Q: What is the target, and where does the binder sit?

A: It is 5-formyltetrahydrofolate cyclo-ligase from Acidipropionibacterium, an enzyme of folate metabolism. A 75-residue minibinder lies against a site made mostly of loops, where hydrophobic side chains mix with exposed backbone and charged groups. All structures and changes in binding described here are computed predictions, unconfirmed by measurement.

Q: Here is the target sequence: MRHGLDAVAAAGAGVVSLYLSRGEEPGTLDLAAELEKRGIDVLAPMLTDGRGHGVHEITWGHYHHDDLRDGLWGIPEPSGPALPASALASADLVICSALWVDRDGFRVGVGGGWYDRALPHRRPGAPVWAIVDSCEIVDAVPHDPWDIGVDAALTPAGLVRLGPATRPE

And here is the starting binder: MLIFLVYPDGKVEVLDSSSGKSSIEDYSSEEEAKEAAEKYIEEVRSGKGEDVSQVSPNIWFIRDPDKDVVIKFKR

Trial 1 replaces the binder's Gly20 with Leu in strand 3 and Ser56 with Ala in strand 4. How does it fare?

A: It ranks better and becomes the incumbent, the design that subsequent replacements build on. Leu20 keeps glycine's backbone hydrogen bond to target Trp73 and adds hydrophobic contact with target Leu72. Position 56 only grazes the target either way, and binder Glu13 loses its salt bridge to target Arg22. The new packing may help, but neither replacement is tested alone.

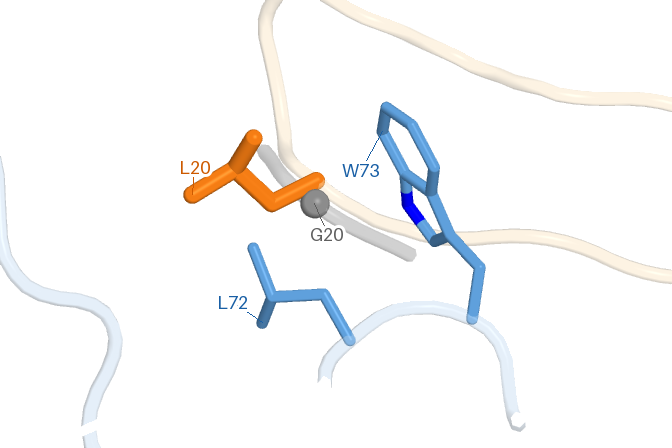
Gly20 to Leu beside target Leu72 and Trp73, with the old side chain in gray, the new in orange and target residues in blue. The close-ups each come from a single predicted structure, whose polar contacts are dashed; the text follows the consensus of the predictions, so the two can differ.

Q: Trial 2 changes Lys72 to Met in the binder's strand 6. What happens?

A: Predicted affinity decreases, so the incumbent stays. Lys72 forms a salt bridge with target Glu136 and a hydrogen bond to the backbone of target Leu99. Methionine can supply neither, and the variant cannot be placed reliably. The charged tip appears to matter.

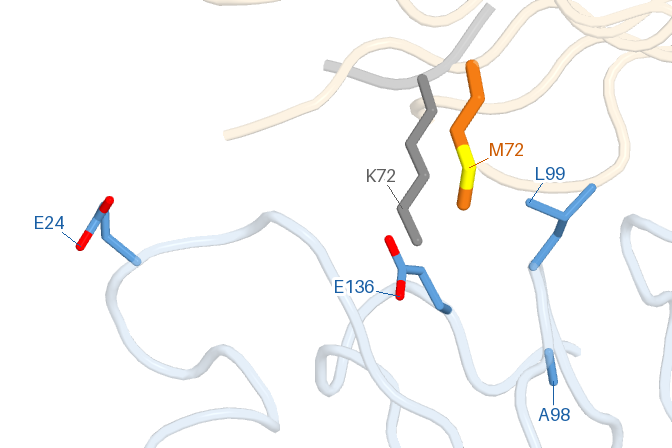
Lys72 to Met, with target Glu24, Ala98, Leu99 and Glu136.

Q: What about trial 3, Leu15 to Met in strand 2 with Lys72 to Phe?

A: It ranks far worse and is discarded. Leu15 rests against target Trp73 in the incumbent, but this variant's position is uncertain. Phenylalanine lacks lysine's charge just as methionine does, though the replacement at 15 may contribute too.

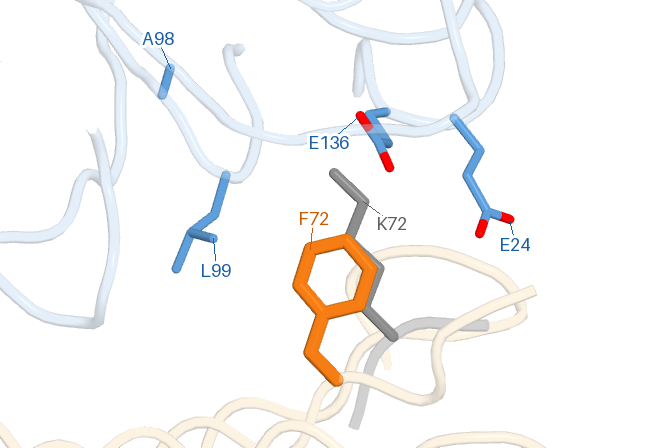
Lys72 to Phe, with target Glu24, Ala98, Leu99 and Glu136.

Q: Trial 4 combines Ile3 to Val in strand 1 with Leu20 to Met. The result?

A: The pair is predicted to bind better and is carried forward. Val3 preserves isoleucine's contacts with target Leu99 and Val110. Met20 retains the backbone bond to Trp73 and trades Leu72 for target Gly54 and Trp114, perhaps because its flexible, unbranched chain reaches farther. A salt bridge from binder Arg75 to target Asp133 disappears.

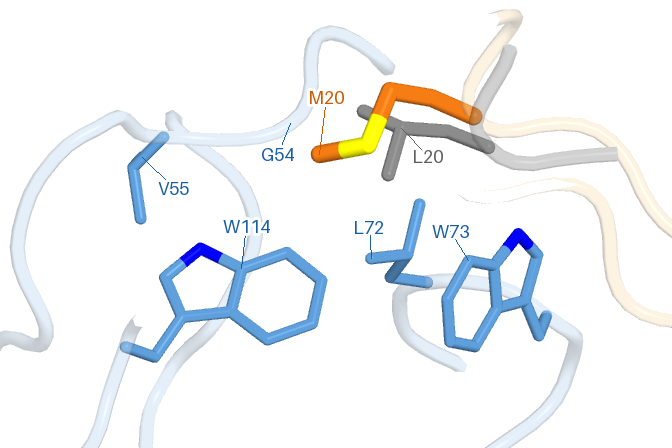
Leu20 to Met, with target Gly54, Val55, Leu72, Trp73 and Trp114.

Q: In trial 5, Ile59 in strand 5 and Lys74 in strand 6 both become Glu. How does that compare?

A: It comes out far behind in the prediction, leaving the incumbent in place. Ile59 lies against target Trp100 and Glu136, while Lys74 pairs with target Glu25. No dependable arrangement emerges for the variant, but each new carboxylate would plausibly face an acidic neighbor and be repelled.

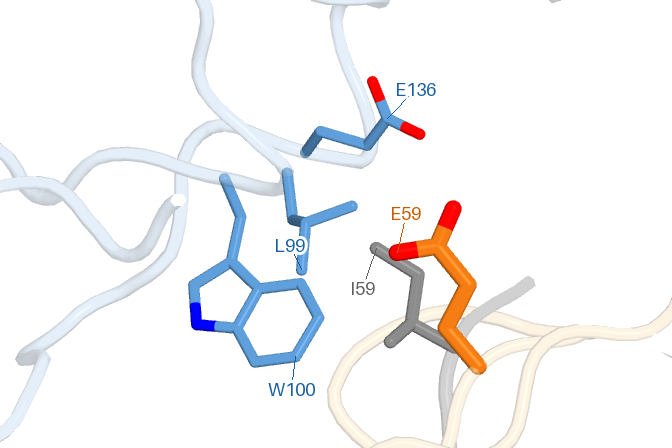
Ile59 to Glu, with target Leu99, Trp100 and Glu136.

Q: Trial 6 takes Tyr7 to Ala in strand 1 and Ser17 to Gly in a loop. What follows?

A: The design ranks worse and is dropped. Ser17 nestles against target Trp73 and Gly111, whereas Gly17 only skims that region, and binder Val70 loses touch with target Leu99. Neither residue at position 7 holds a consistent target contact here. The responsibility cannot be assigned to either replacement.

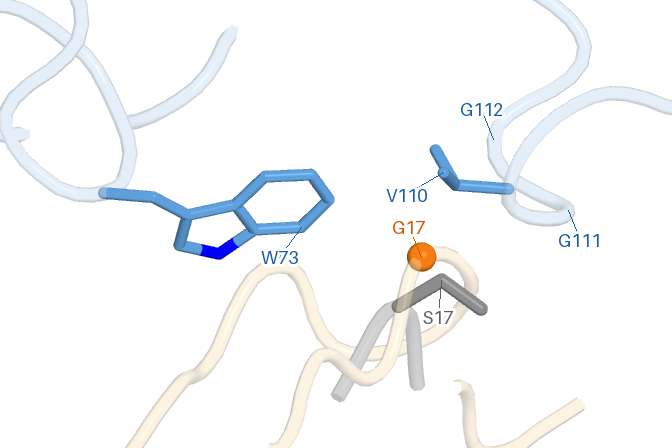
Ser17 to Gly, with target Trp73, Val110, Gly111 and Gly112.

Q: And trial 7, Leu15 to Phe with the loop residue Asn58 to Ile?

A: Predicted affinity decreases sharply, and neither is kept. Isoleucine cannot reproduce the side-chain hydrogen bond from Asn58 to target Glu136, and phenylalanine may fit poorly where leucine meets Trp73. The modelled complex is too uncertain to separate these explanations.

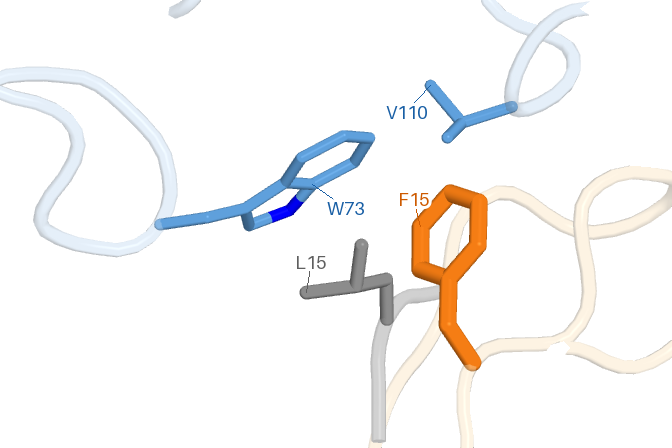
Leu15 to Phe, laid onto the earlier design's pose, with target Trp73 and Val110.

Q: Trial 8 changes Met20 to Gly. How does it rank?

A: It ranks worse, so methionine stays. The backbone bond to Trp73 survives and the Arg75 salt bridge returns, but contact with target Gly54 and Trp114 is gone. This single replacement suggests that the side chain at 20 contributes beyond what its backbone provides.

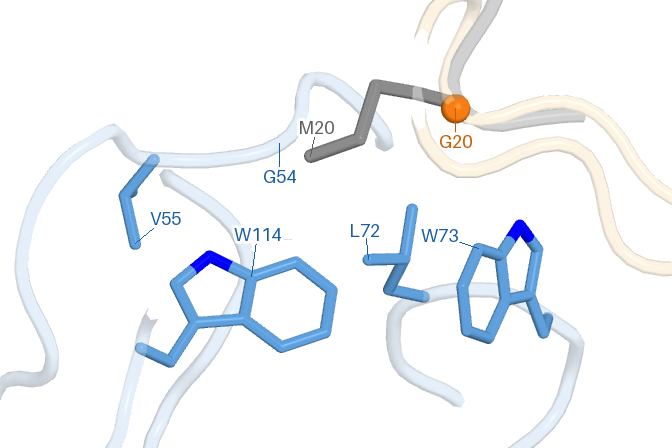
Met20 to Gly, with target Gly54, Val55, Leu72, Trp73 and Trp114.

Q: Trial 9 pairs Val3 to Tyr with Leu15 to Ala. What is the prediction?

A: It is predicted to bind far worse and is set aside, with no trustworthy placement. Tyrosine may crowd the space valine fills beside target Leu99 and Val110, while alanine would offer Trp73 much less surface than leucine.

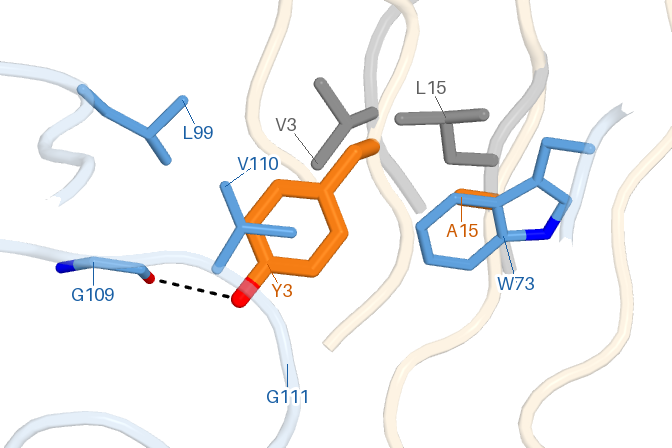
Val3 to Tyr and Leu15 to Ala, with target Trp73, Leu99, Gly109, Val110 and Gly111.

Q: What does Ser17 to Leu do in trial 10?

A: It is predicted to diminish binding greatly, so the incumbent stands. Leu17 meets target Val110 instead of Trp73 and Gly111. Meanwhile, binder Met1 and Val3 lose Val110, and Met20 loses Trp114. The bulkier side chain seems to gain its contact by displacing its neighbors.

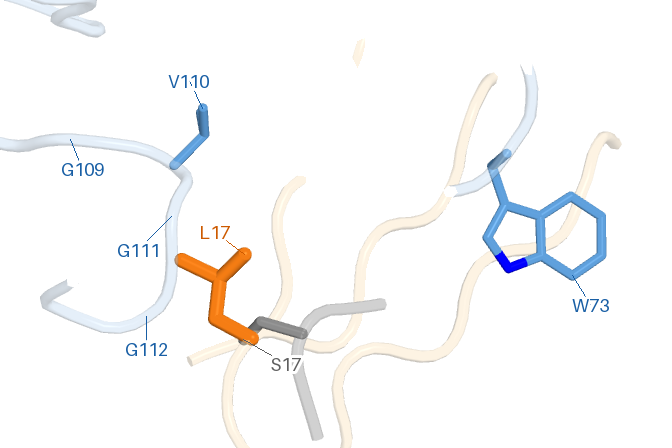
Ser17 to Leu, with target Trp73, Gly109, Val110, Gly111 and Gly112.

Q: And Ser17 to Asp, in trial 11?

A: It comes out behind in the prediction and is not retained. Asp17 touches target Val110 and Gly111 and hydrogen-bonds to the backbone of Gly111 and Gly112. However, Met1 and Val3 again lose Val110, and Met20 exchanges Gly54 for Trp73. The new hydrogen bonds apparently do not repay the disturbed packing.

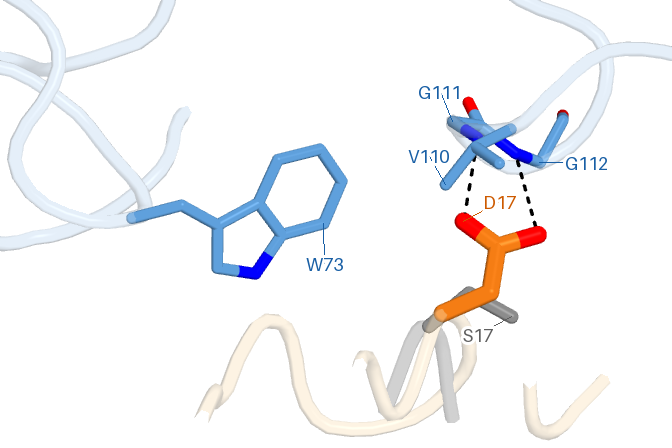
Ser17 to Asp, with target Trp73, Val110, Gly111 and Gly112.

Q: Trial 12 replaces Lys21 with Arg in strand 3. What comes of it?

A: Predicted affinity is about the same, and lysine remains. Both residues hydrogen-bond to target Trp73 through their own backbone, which probably explains why exchanging one long, positive side chain for another matters little.

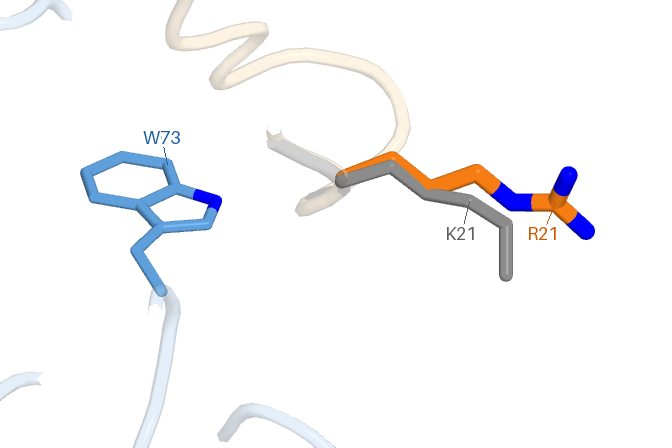
Lys21 to Arg, with target Trp73.

Q: Trial 13 brings Asp16 to Tyr in strand 2 and Met20 to Val. How do they fare?

A: They rank far worse and are both discarded. Asp16 only brushes target Trp73, while Met20 reaches Gly54 and Trp114. Short, branched valine may be unable to span that distance, but the variant's placement is unreliable and the tyrosine could also be responsible.

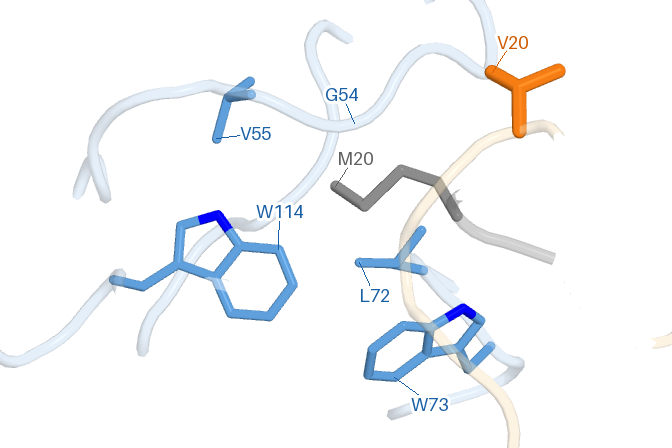
Met20 to Val, laid onto the earlier design's pose, with target Gly54, Val55, Leu72, Trp73 and Trp114.

Q: Trial 14 makes Glu13 to Tyr in strand 2 and Ser18 to Leu in the following loop. The outcome?

A: Predicted affinity increases, making this the incumbent. Glu13 has only marginal contact with target Arg22 and Trp73, Ser18 has nothing persistent, and neither new residue engages the target consistently. The contacts do not explain this gain.

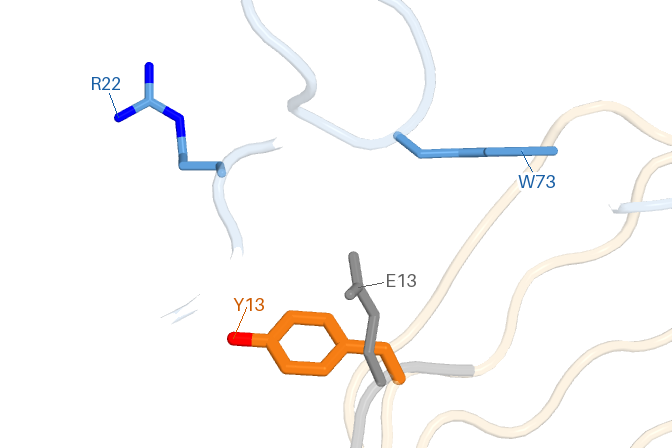
Glu13 to Tyr, with target Arg22 and Trp73.

Q: What about trial 15, Met20 to Thr with Lys21 to Phe?

A: The pair is predicted to bind far worse and goes no further. Both positions lose their backbone bonds to target Trp73, and Met20's packing against Gly54, His56 and Trp114 vanishes. Binder Leu15, Ser17 and Lys72 gain contacts, but Met1 and Ser17 also lose some. Strand 3 seems to have slipped from its anchorage.

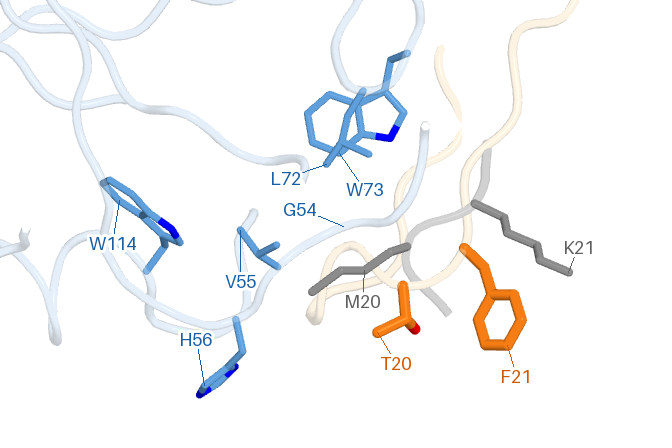
Met20 to Thr and Lys21 to Phe, with target Gly54, Val55, His56, Leu72, Trp73 and Trp114.

Q: Trial 16 is Ser17 to Gly on its own. What happens?

A: It is predicted to boost binding and is adopted. Serine's packing against Trp73 and Gly111 and its hydrogen bonds to the target backbone give way to a backbone-to-backbone bond with Val110. Leu18's backbone gains a bond to target His56, although Lys21 loses its bond to Trp73 and Val70 loses Leu99. Glycine may let the loop settle more closely. The contrast with trial 6 could reflect the Ala7 there or the Tyr13 and Leu18 present here.

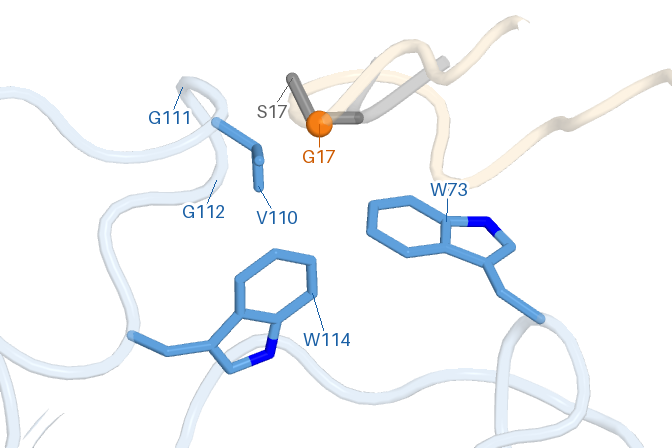
Ser17 to Gly, with target Trp73, Val110, Gly111, Gly112 and Trp114.

Q: Trial 17 changes Tyr7 to Leu and the loop residue Asp9 to Ser. How does it compare?

A: It comes out ahead in the prediction and is kept. In the incumbent, Tyr7 hydrogen-bonds to target Arg22 and leans on Glu25; leucine preserves only the latter contact. Asp9 has no lasting partner, while Ser9 lightly touches target Glu24. Removing a negative charge near those glutamates may help, though the two effects are not separated.

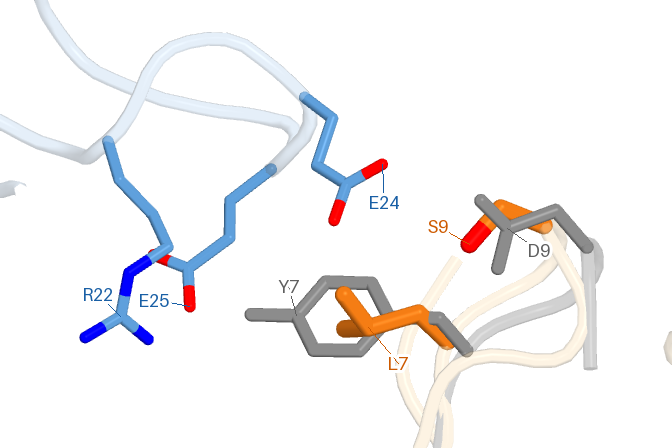
Tyr7 to Leu and Asp9 to Ser, with target Arg22, Glu24 and Glu25.

Q: Which design is best overall?

A: The one from trial 17, which ranks far better than the start and has a confidently predicted interface. It carries Val3, Leu7, Ser9, Tyr13, Gly17, Leu18, Met20 and Ala56.

Its sequence is: MLVFLVLPSGKVYVLDGLSMKSSIEDYSSEEEAKEAAEKYIEEVRSGKGEDVSQVAPNIWFIRDPDKDVVIKFKR

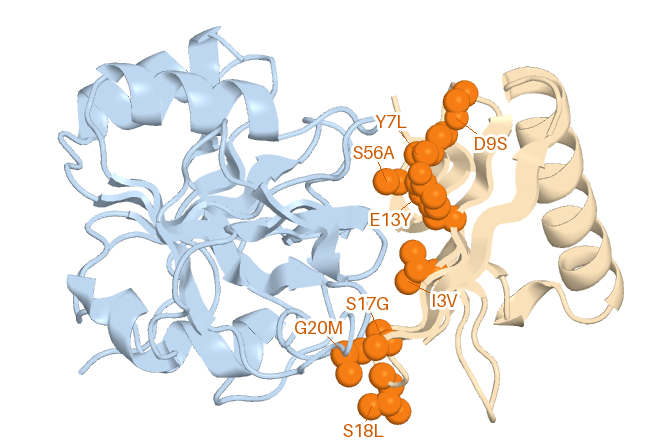
The final complex, with the target in pale blue, the binder in pale orange and side chains that differ from the start as orange spheres.

Q: What does this target want from a binder?

A: The predictions favor hydrophobic side chains of the appropriate size: binder Met1 and Val3 on target Val110, Leu15 on Trp73, and Val55, Ile59 and Val70 around Trp100. Position 20 does best with long, flexible methionine, which finally touches target Gly54, Val55, His56, Leu72 and Trp114 while its backbone bonds to Trp73. Position 17 favors a very small residue, glycine in the final setting.

The acidic patches appear to suit positive or hydrogen-bonding partners. Binder Lys72 and Asn58 engage target Glu136, while Lys11 and Tyr13 engage Glu24 in the final model.

The predictions argue against removing the charge at binder position 72, enlarging 17 or stripping the side chain from 20. Less certainly, because they appear only in pairs, avoid acids at 59 and 74, short branched residues at 20, tyrosine at 3, isoleucine at 58 and replacements of Leu15.